The binder covers a mostly helical surface of the DUF3015 domain-containing protein from Crenobacter cavernae, where aromatic and aliphatic side chains lie among asparagines, serines and threonines.

Target sequence: MASLVAVPSYAADAAGAACATTHVDLMRATRYTELVRMNGSGQCASRSVPNFVALCTQIGQLSDAAIEGIALPMIKKSVSCDMAKSALTFWATPDGKVISKKVMQGIARGSGPVLTSRESALYEQFMGSPAGQTMNLYTNNNQVNSAILTRIAAYKR

Starting minibinder, 81 residues: SKKKALRFLLYLFPFFIFFAGNPEDAGNFFRRIVKDAADDDDDDDDDDDDDERALDDLLEQMIDSAEQFHKALRKALEKAA

Folding the sequences together gives this model.
């Protein structure tokens, strides 16, 4: 193991190692599986095609880890490692976690999140950043979201 | 105020598609948020015509995106075995 010193691709190895869990950490910090379950449950109310029934069943049965595994390849294509790291430095902070919870509560109640002045300033600064602006690539991309829900509906095991 | 309503829609914007299971229900959801925030007389913000236009444009964009998502999902699920 010590003889590996002769292969100094530290930048590539460090980037690979540093990004090994970053997209999963981002999904967890933004409560992504809860959002996916909300969307799937809303689609279930329509029940207009057979695969909505399968989606409804799987949303209730799949673990968070399974949903994360289905989503991860799509999210990695949509959000670069650097953008995921940047977004995570916001969402993984104590303030970011509180804001995420308040956003989820607002969604559940059909209202805007009630943020303090500090929380509003931090969230608006994040939304104006490149990471905030490009993060929509996995949250508001219709093709990505429909692909994830279709894979959930068809998931075996 | 309309500025408060804009702020709320912008805060939810990264996540709004997750309510797009039914475009009509998504539209009603966003319109309720806008109405409640716009009718709030306790905020200090003054509205103007630019705020009204920005709010209408954002709301229309969010509703249209919800409609497009529902169509894409329905099409994808119908193609799946």
């Amino acid at each position: 193991m010590a003889s590996l010193v002769a292969v100094p691709s530290y930048a590539a190895d460090a980037a690979g190692a540093a990004c090994a869990t970053t997209h999963v950490d981002l999904m967890r910090a933004t409560r992504y599986t809860e959002l996916v379950r909300m969307n799937g449950s809303g689609q279930c109310a329509s029940r207009s095609v057979p695969n909505f029934v399968a989606l409804c069943t799987q949303i209730g049965q799949l673990s968070d880890a399974a949903i994360e595994g289905i989503a991860l390849p799509m999210i990695k294509k949509s959000v670069s490692c650097d953008m995921a790291k940047s977004a995570l430095t916001f969402w993984a902070t104590p303030d970011g976690k509180v804001i995420s919870k308040k956003v989820m509560q607002g969604i559940a109640r059909g209202s805007g999140p009630v943020l303090t002045s500090r929380e509003s300033a931090l969230y608006e600064q994040f939304m104006g950043s490149p990471a905030g602006q490009t993060m929509n690539l996995y949250t508001n991309n219709n093709q990505v979201n429909s692909a994830i829900l279709t894979r959930i509906a068809a998931y075996k095991r | 105020s309309k500025k408060k309503a804009l702020r709320f829609l912008l805060y939810l914007f990264p996540f709004f598609i997750f309510f797009a299971g039914n475009p009509e229900d998504a539209g009603n959801f966003f319109r309720r948020i806008v109405k409640d925030a716009a009718d709030d007389d306790d905020d200090d913000d003054d509205d103007d015509d630019d705020d009204e236009r920005a709010l209408d444009d954002l709301l229309e964009q969010m509703i249209d995106s919800a409609e497009q998502f529902h169509k894409a999902l329905r099409k994808a699920l119908e193609k799946a075995a």

The binder meets this surface with three helices and the loop after helix 1. Each candidate edits the baseline, the best design so far. All structures and outcomes here come from computational predictions of the interface, not from measurements.

## Candidate 1: Leu73→Phe

Leu73, in binder helix 3, rests against the target's Gln43, Phe52, Ser146 and Leu149. Phenylalanine here makes an equivalent binder in the prediction, so the baseline stands. The ring trades target Phe52 for Leu55 and Thr150, while binder Leu77 loses its hold on target Asn51. Gains and losses may cancel.

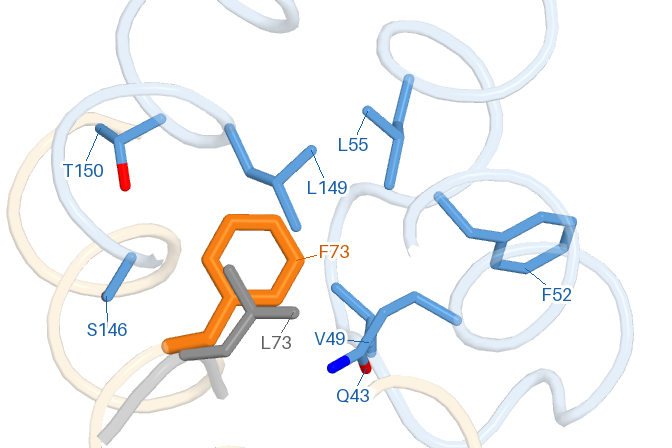
Leu73→Phe, with the old side chain gray, the new one orange, and target residues including Gln43, Leu55 and Leu149 blue. These views use one predicted model apiece and draw its polar contacts as dashes; the text follows the consensus of the predictions, so the two can differ.

## Candidate 2: Pro14→His

Pro14 opens the binder's loop and makes a backbone hydrogen bond to target Thr139. With histidine, predicted binding deteriorates, and the edit is dropped. The variant cannot be placed reliably, so contacts offer no explanation, but proline's rigid ring may help shape the loop.

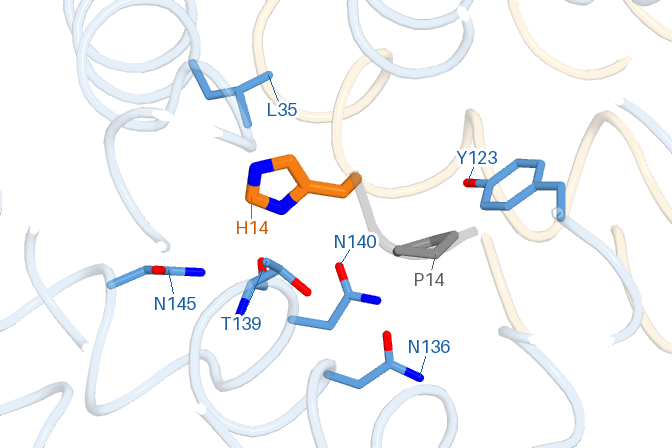
Pro14→His laid onto the baseline's pose, near target Tyr123, Thr139 and Asn140.

## Candidate 3: Phe19→Ile

The binder's loop residue Phe19 leans on target Ile107. The isoleucine variant's modelled grip is far tighter, and it becomes the baseline.

Ile19 touches the same partner, but binder Tyr11, Phe15 and Ile17 add packing against target Ser120, Thr139 and Asn141, respectively. A compact, branched side chain may let its neighbors settle more snugly.

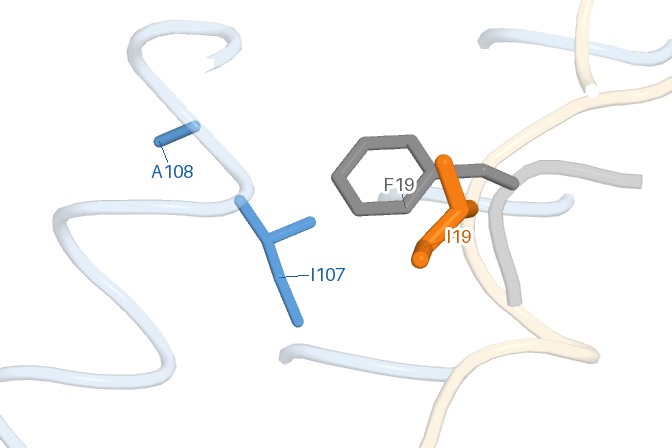
Phe19→Ile beside target Ile107 and Ala108.

## Candidate 4: Leu12→Ile

In binder helix 1, Leu12 touches the target's Ile107 and Pro113. Its isomer yields a binder predicted to be about as good, and leucine stays. Ile12 keeps only Ile107, suggesting that this position's contact with Pro113 matters little.

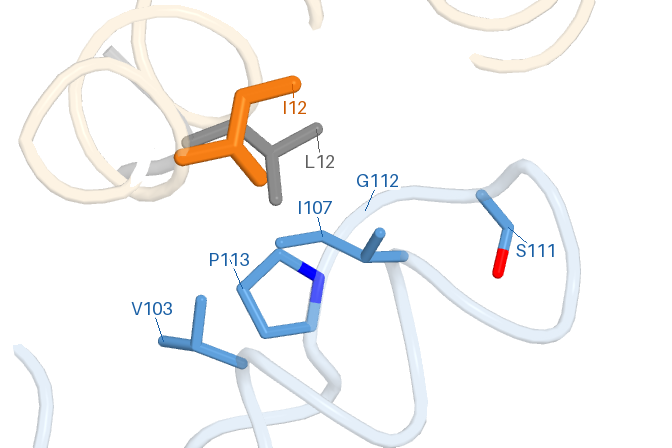
Leu12→Ile near target Val103, Ile107 and Pro113.

## Candidate 5: Phe16→Ser + Leu73→Thr

Binder Phe16 lies against target Asn140, and binder Leu73 against target Ser146 and Leu149. Computed binding improves, and both edits carry forward.

Ser16 only grazes Asn140, while Thr73 keeps Leu149 and hydrogen-bonds to Ser146. Binder Phe18 also gains a backbone hydrogen bond to target Asn39. Small hydroxyl-bearing side chains plausibly suit these polar partners, though neither edit can be credited alone.

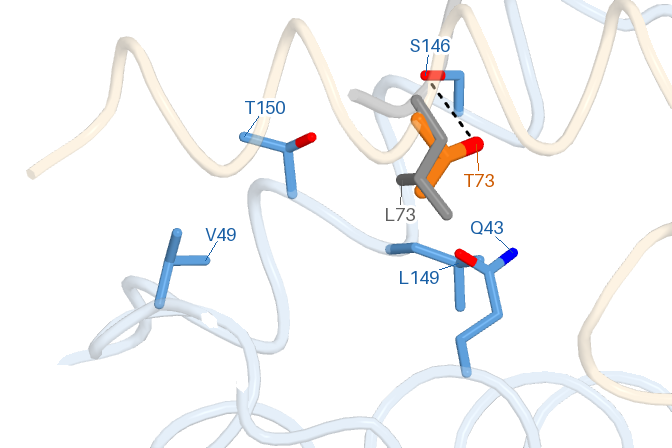
Leu73→Thr with target Gln43, Ser146 and Leu149.

## Candidate 6: Phe15→Arg + Ala81→Leu

Phe15, in the binder's loop, nestles among target Leu35, Trp91, Val103, Met104, Met135 and Thr139. The binder's last residue, Ala81, brushes target Asn51. This variant's predicted grip is far looser, and it is discarded.

Leu81 reaches target Asn51, Ala153 and Ala154, but Arg15 leaves the pocket and merely skims target Asn140. Burying a charge is costly, so the vacated hydrophobic pocket is the likely problem.

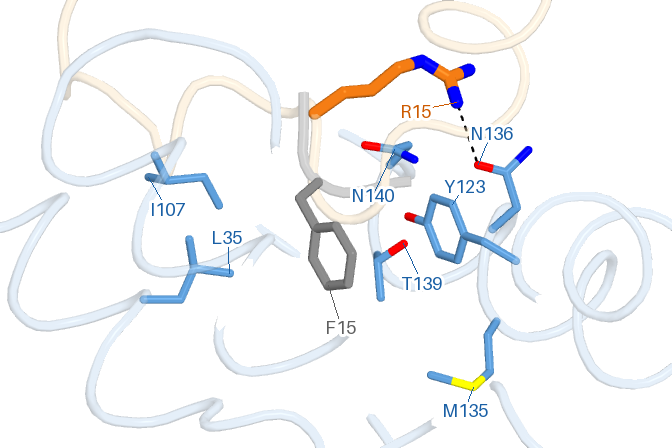
Phe15→Arg with target Leu35, Met135, Thr139 and Asn140.

## Candidate 7: Pro14→Leu

Binder Pro14 now touches target Met127 and Met135 while keeping its bond to Thr139. Leucine is predicted to make a far poorer binder, so proline remains. No dependable bound arrangement emerges; hydrophobicity alone apparently cannot replace the ring.

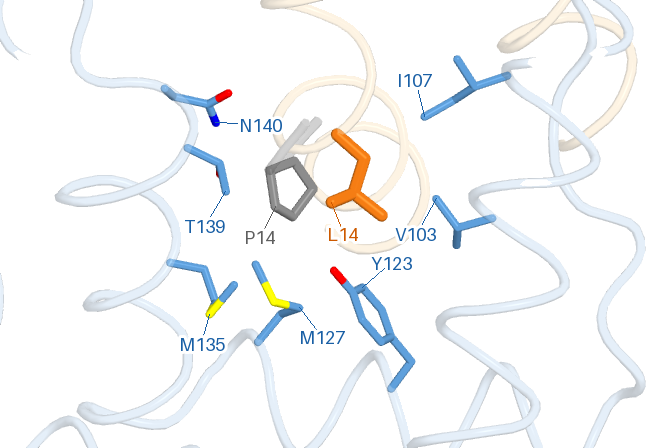
Pro14→Leu near target Met127, Met135 and Thr139.

## Candidate 8: Phe13→Tyr + Phe18→Gly

Phe13, ending binder helix 1, lightly touches target Asn136 and Asn140. Binder Phe18 spreads over target Tyr32, Leu35, Val36, Asn39, Thr139 and Asn145. Modelled binding is essentially unchanged, and the baseline holds.

Gly18 gives up most of that contact, but Tyr13 settles against both its partners, with a backbone hydrogen bond to Asn140. Binder Ile17 also gains packing with target Leu35 and Asn39. Together these may offset the missing ring.

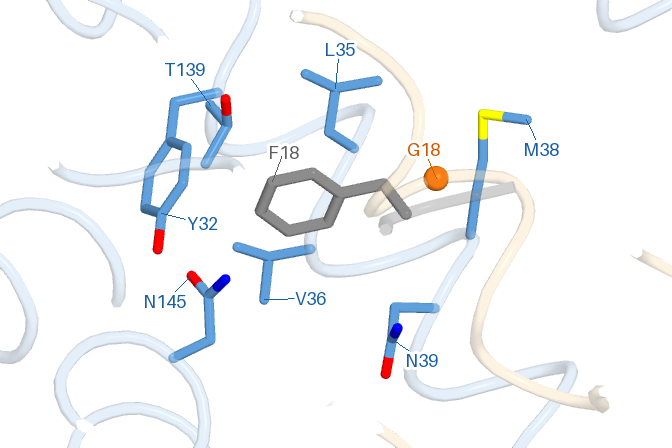
Phe18→Gly facing target Tyr32, Leu35, Val36 and Asn39.

## Candidate 9: Pro14→Ala + Arg74→Phe

Binder Pro14 sits by target Met127, Met135 and Thr139, while Arg74 in binder helix 3 meets target Phe52. The expected grip is far looser, and neither edit is kept. The variant's placement is uncertain, but the earlier proline replacements make position 14 the stronger suspect.

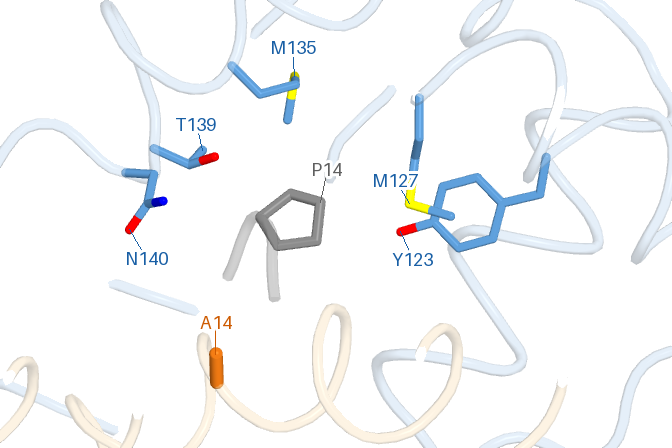
Pro14→Ala laid onto the baseline's pose, near target Met127, Met135 and Thr139.

## Candidate 10: Phe13→Met

Binder Phe13 has only glancing contact with target Asn136 and Asn140. Methionine gives an equivalent binder in the prediction and is not adopted. Met13 just brushes Asn140, consistent with a peripheral side chain that contributes little.

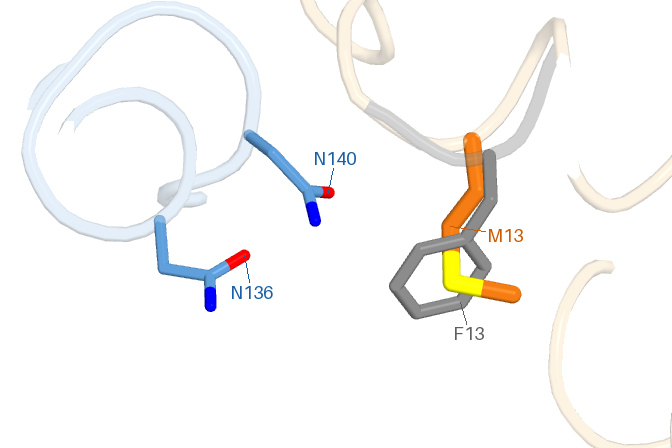
Phe13→Met beside target Asn136 and Asn140.

## Candidate 11: Phe18→Ile + Leu77→Asp

Binder Phe18 covers the patch around target Tyr32 and Leu35. Leu77, in binder helix 3, touches target Phe52 and Thr150 and makes a backbone hydrogen bond to Asn51. Predicted binding deteriorates sharply, and the pair is dropped.

Ile18 retains much of its patch, while Asp77 hydrogen-bonds to Asn51 and lies against target Val49 and Phe52. A charge beside those nonpolar groups seems the likelier cost, since candidate 8 tolerates losing the Phe18 ring, but the edits are not separated.

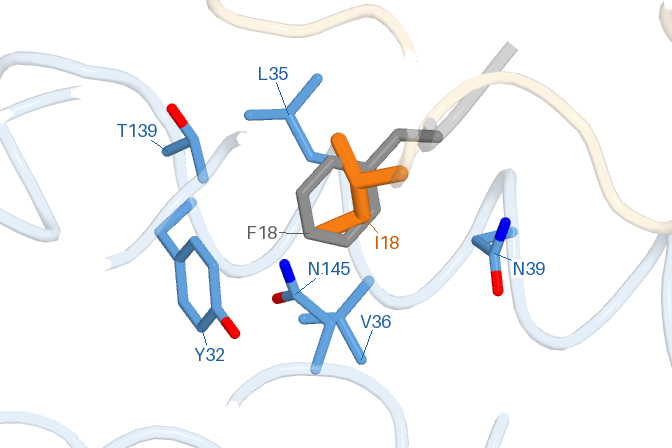
Phe18→Ile facing target Tyr32, Leu35, Val36 and Asn39.

## Candidate 12: Pro14→Phe + His70→Arg

Binder Pro14 adjoins target Met127, Met135 and Thr139, and His70 in binder helix 3 touches target Gln43. The computed grip is far looser, so the baseline stays. There is no trustworthy structure to interpret, though losing proline's backbone constraint could again be enough.

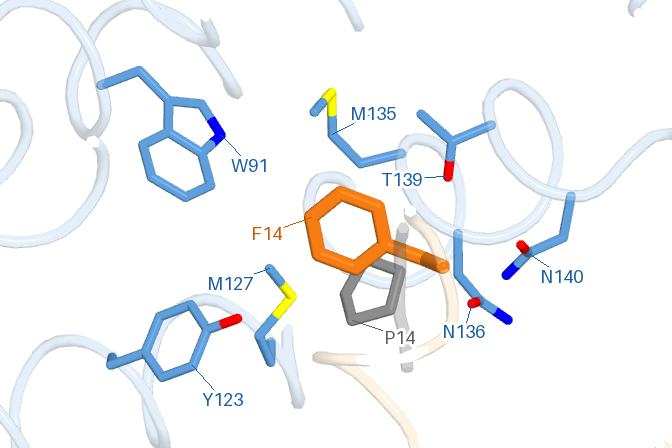
Pro14→Phe near target Trp91, Met127 and Met135.

## Candidate 13: Leu77→Phe + Ala81→Gln

Binder Leu77 contacts target Asn51, Phe52 and Thr150, and binder Ala81 just reaches Asn51. Together the edits make a better predicted binder, which becomes the baseline.

Phe77 spans target Val49, Pro50, Asn51, Leu149, Thr150 and Ala153, whereas Gln81 hardly engages. Binder Gly21 gains a backbone hydrogen bond to target Ser48, although binder Thr73 loses its bonds to target Ser146. The ring's broad, largely nonpolar contact is a plausible source of the gain, but it is not tested alone.

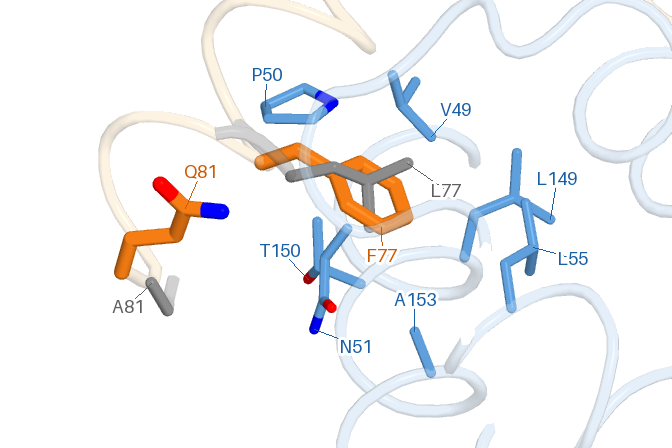
Leu77→Phe + Ala81→Gln with target Val49, Pro50, Asn51, Leu149 and Ala153.

## Candidate 14: Phe69→Asn + Glu78→Gly

In binder helix 3, Phe69 lies along target Asn142, Asn145, Ser146 and Leu149, while Glu78 grazes target Pro50. Modelled binding deteriorates, and both edits are set aside.

Asn69 keeps Asn142 and hydrogen-bonds to target Asn39 and Asn145; Gly78 makes no lasting contact. The new bonds may not repay the lost ring packing, and glycine may also destabilize the helix.

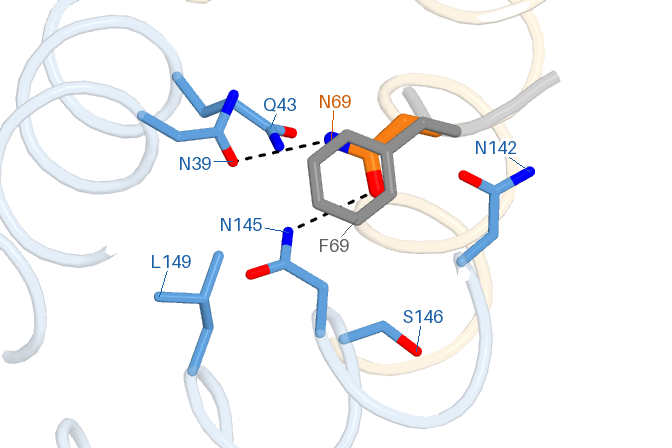
Phe69→Asn among target Asn39, Asn142, Asn145 and Leu149.

## Candidate 15: Arg7→Met + Ile19→Leu

Arg7, in binder helix 1, skims target Glu124, and binder Ile19 rests on target Ile107. The variant's predicted grip is looser, leaving the baseline in place.

Met7 lies against Glu124, but Leu19 only brushes target Met38, Asn39 and Ile107. Isoleucine's particular shape may matter, as may losing a positive charge near the glutamate.

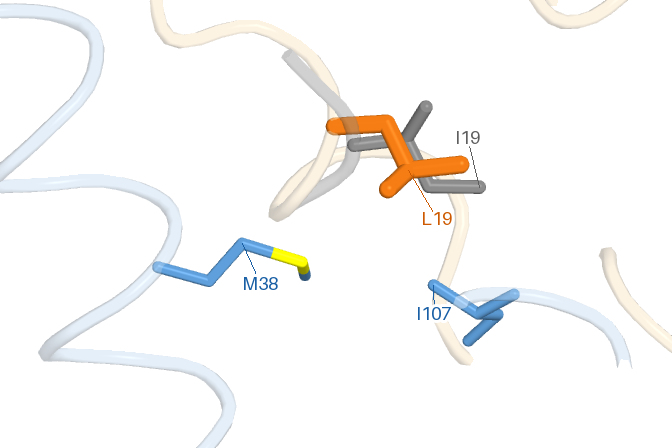
Ile19→Leu near target Met38 and Ile107.

## Candidate 16: Ile17→Tyr + Gln81→Trp

Ile17, in the binder's loop, touches target Thr139, Asn140 and Asn145, with a backbone hydrogen bond to Asn39. Binder Gln81 grazes target Pro50 and Asn51. The pair is predicted to make a poorer binder and is not kept.

Trp81 meets target Asn51, Ala153 and Ala154, but Tyr17 loses the hydrogen bond and keeps only faint contacts. Tyrosine may be too bulky for this part of the loop.

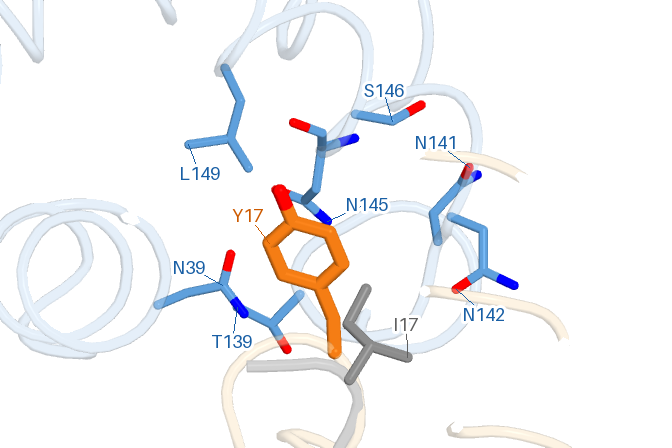
Ile17→Tyr among target Asn39, Thr139, Asn142 and Asn145.

## What this target wants

The best design is candidate 13, predicted to bind far better than the start, with a confidently modelled interface. It carries Phe16→Ser + Phe19→Ile + Leu73→Thr + Leu77→Phe + Ala81→Gln.

Final sequence: SKKKALRFLLYLFPFSIFIAGNPEDAGNFFRRIVKDAADDDDDDDDDDDDDERALDDLLEQMIDSAEQFHKATRKAFEKAQ

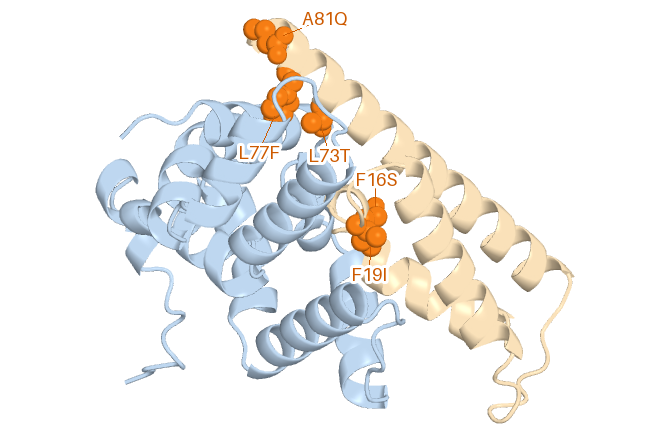
The final complex, with the target pale blue, the binder pale orange, and side chains that differ from the start as orange spheres.

The predictions favor a closely fitted binder loop: proline at 14, phenylalanine at 15 in the pocket by target Trp91, and compact isoleucines at 17 and 19, with backbone hydrogen bonds to target Asn39. The evidence is cleanest at 14 and 19, where single edits are tested. Binder Tyr11, never edited, adds hydrogen bonds to target Ser120 and Glu124.

Along binder helix 3, the predictions favor aromatic rings at 69 and 77, near target Leu149. Small polar residues at binder positions 16 and 73 help as a pair, while 12 and 13 tolerate the swaps tried. The changes to avoid, several inferred from paired edits, are replacing Pro14, putting charge at 15 or 77, enlarging 17, and trading the ring at 69 for a small polar side chain.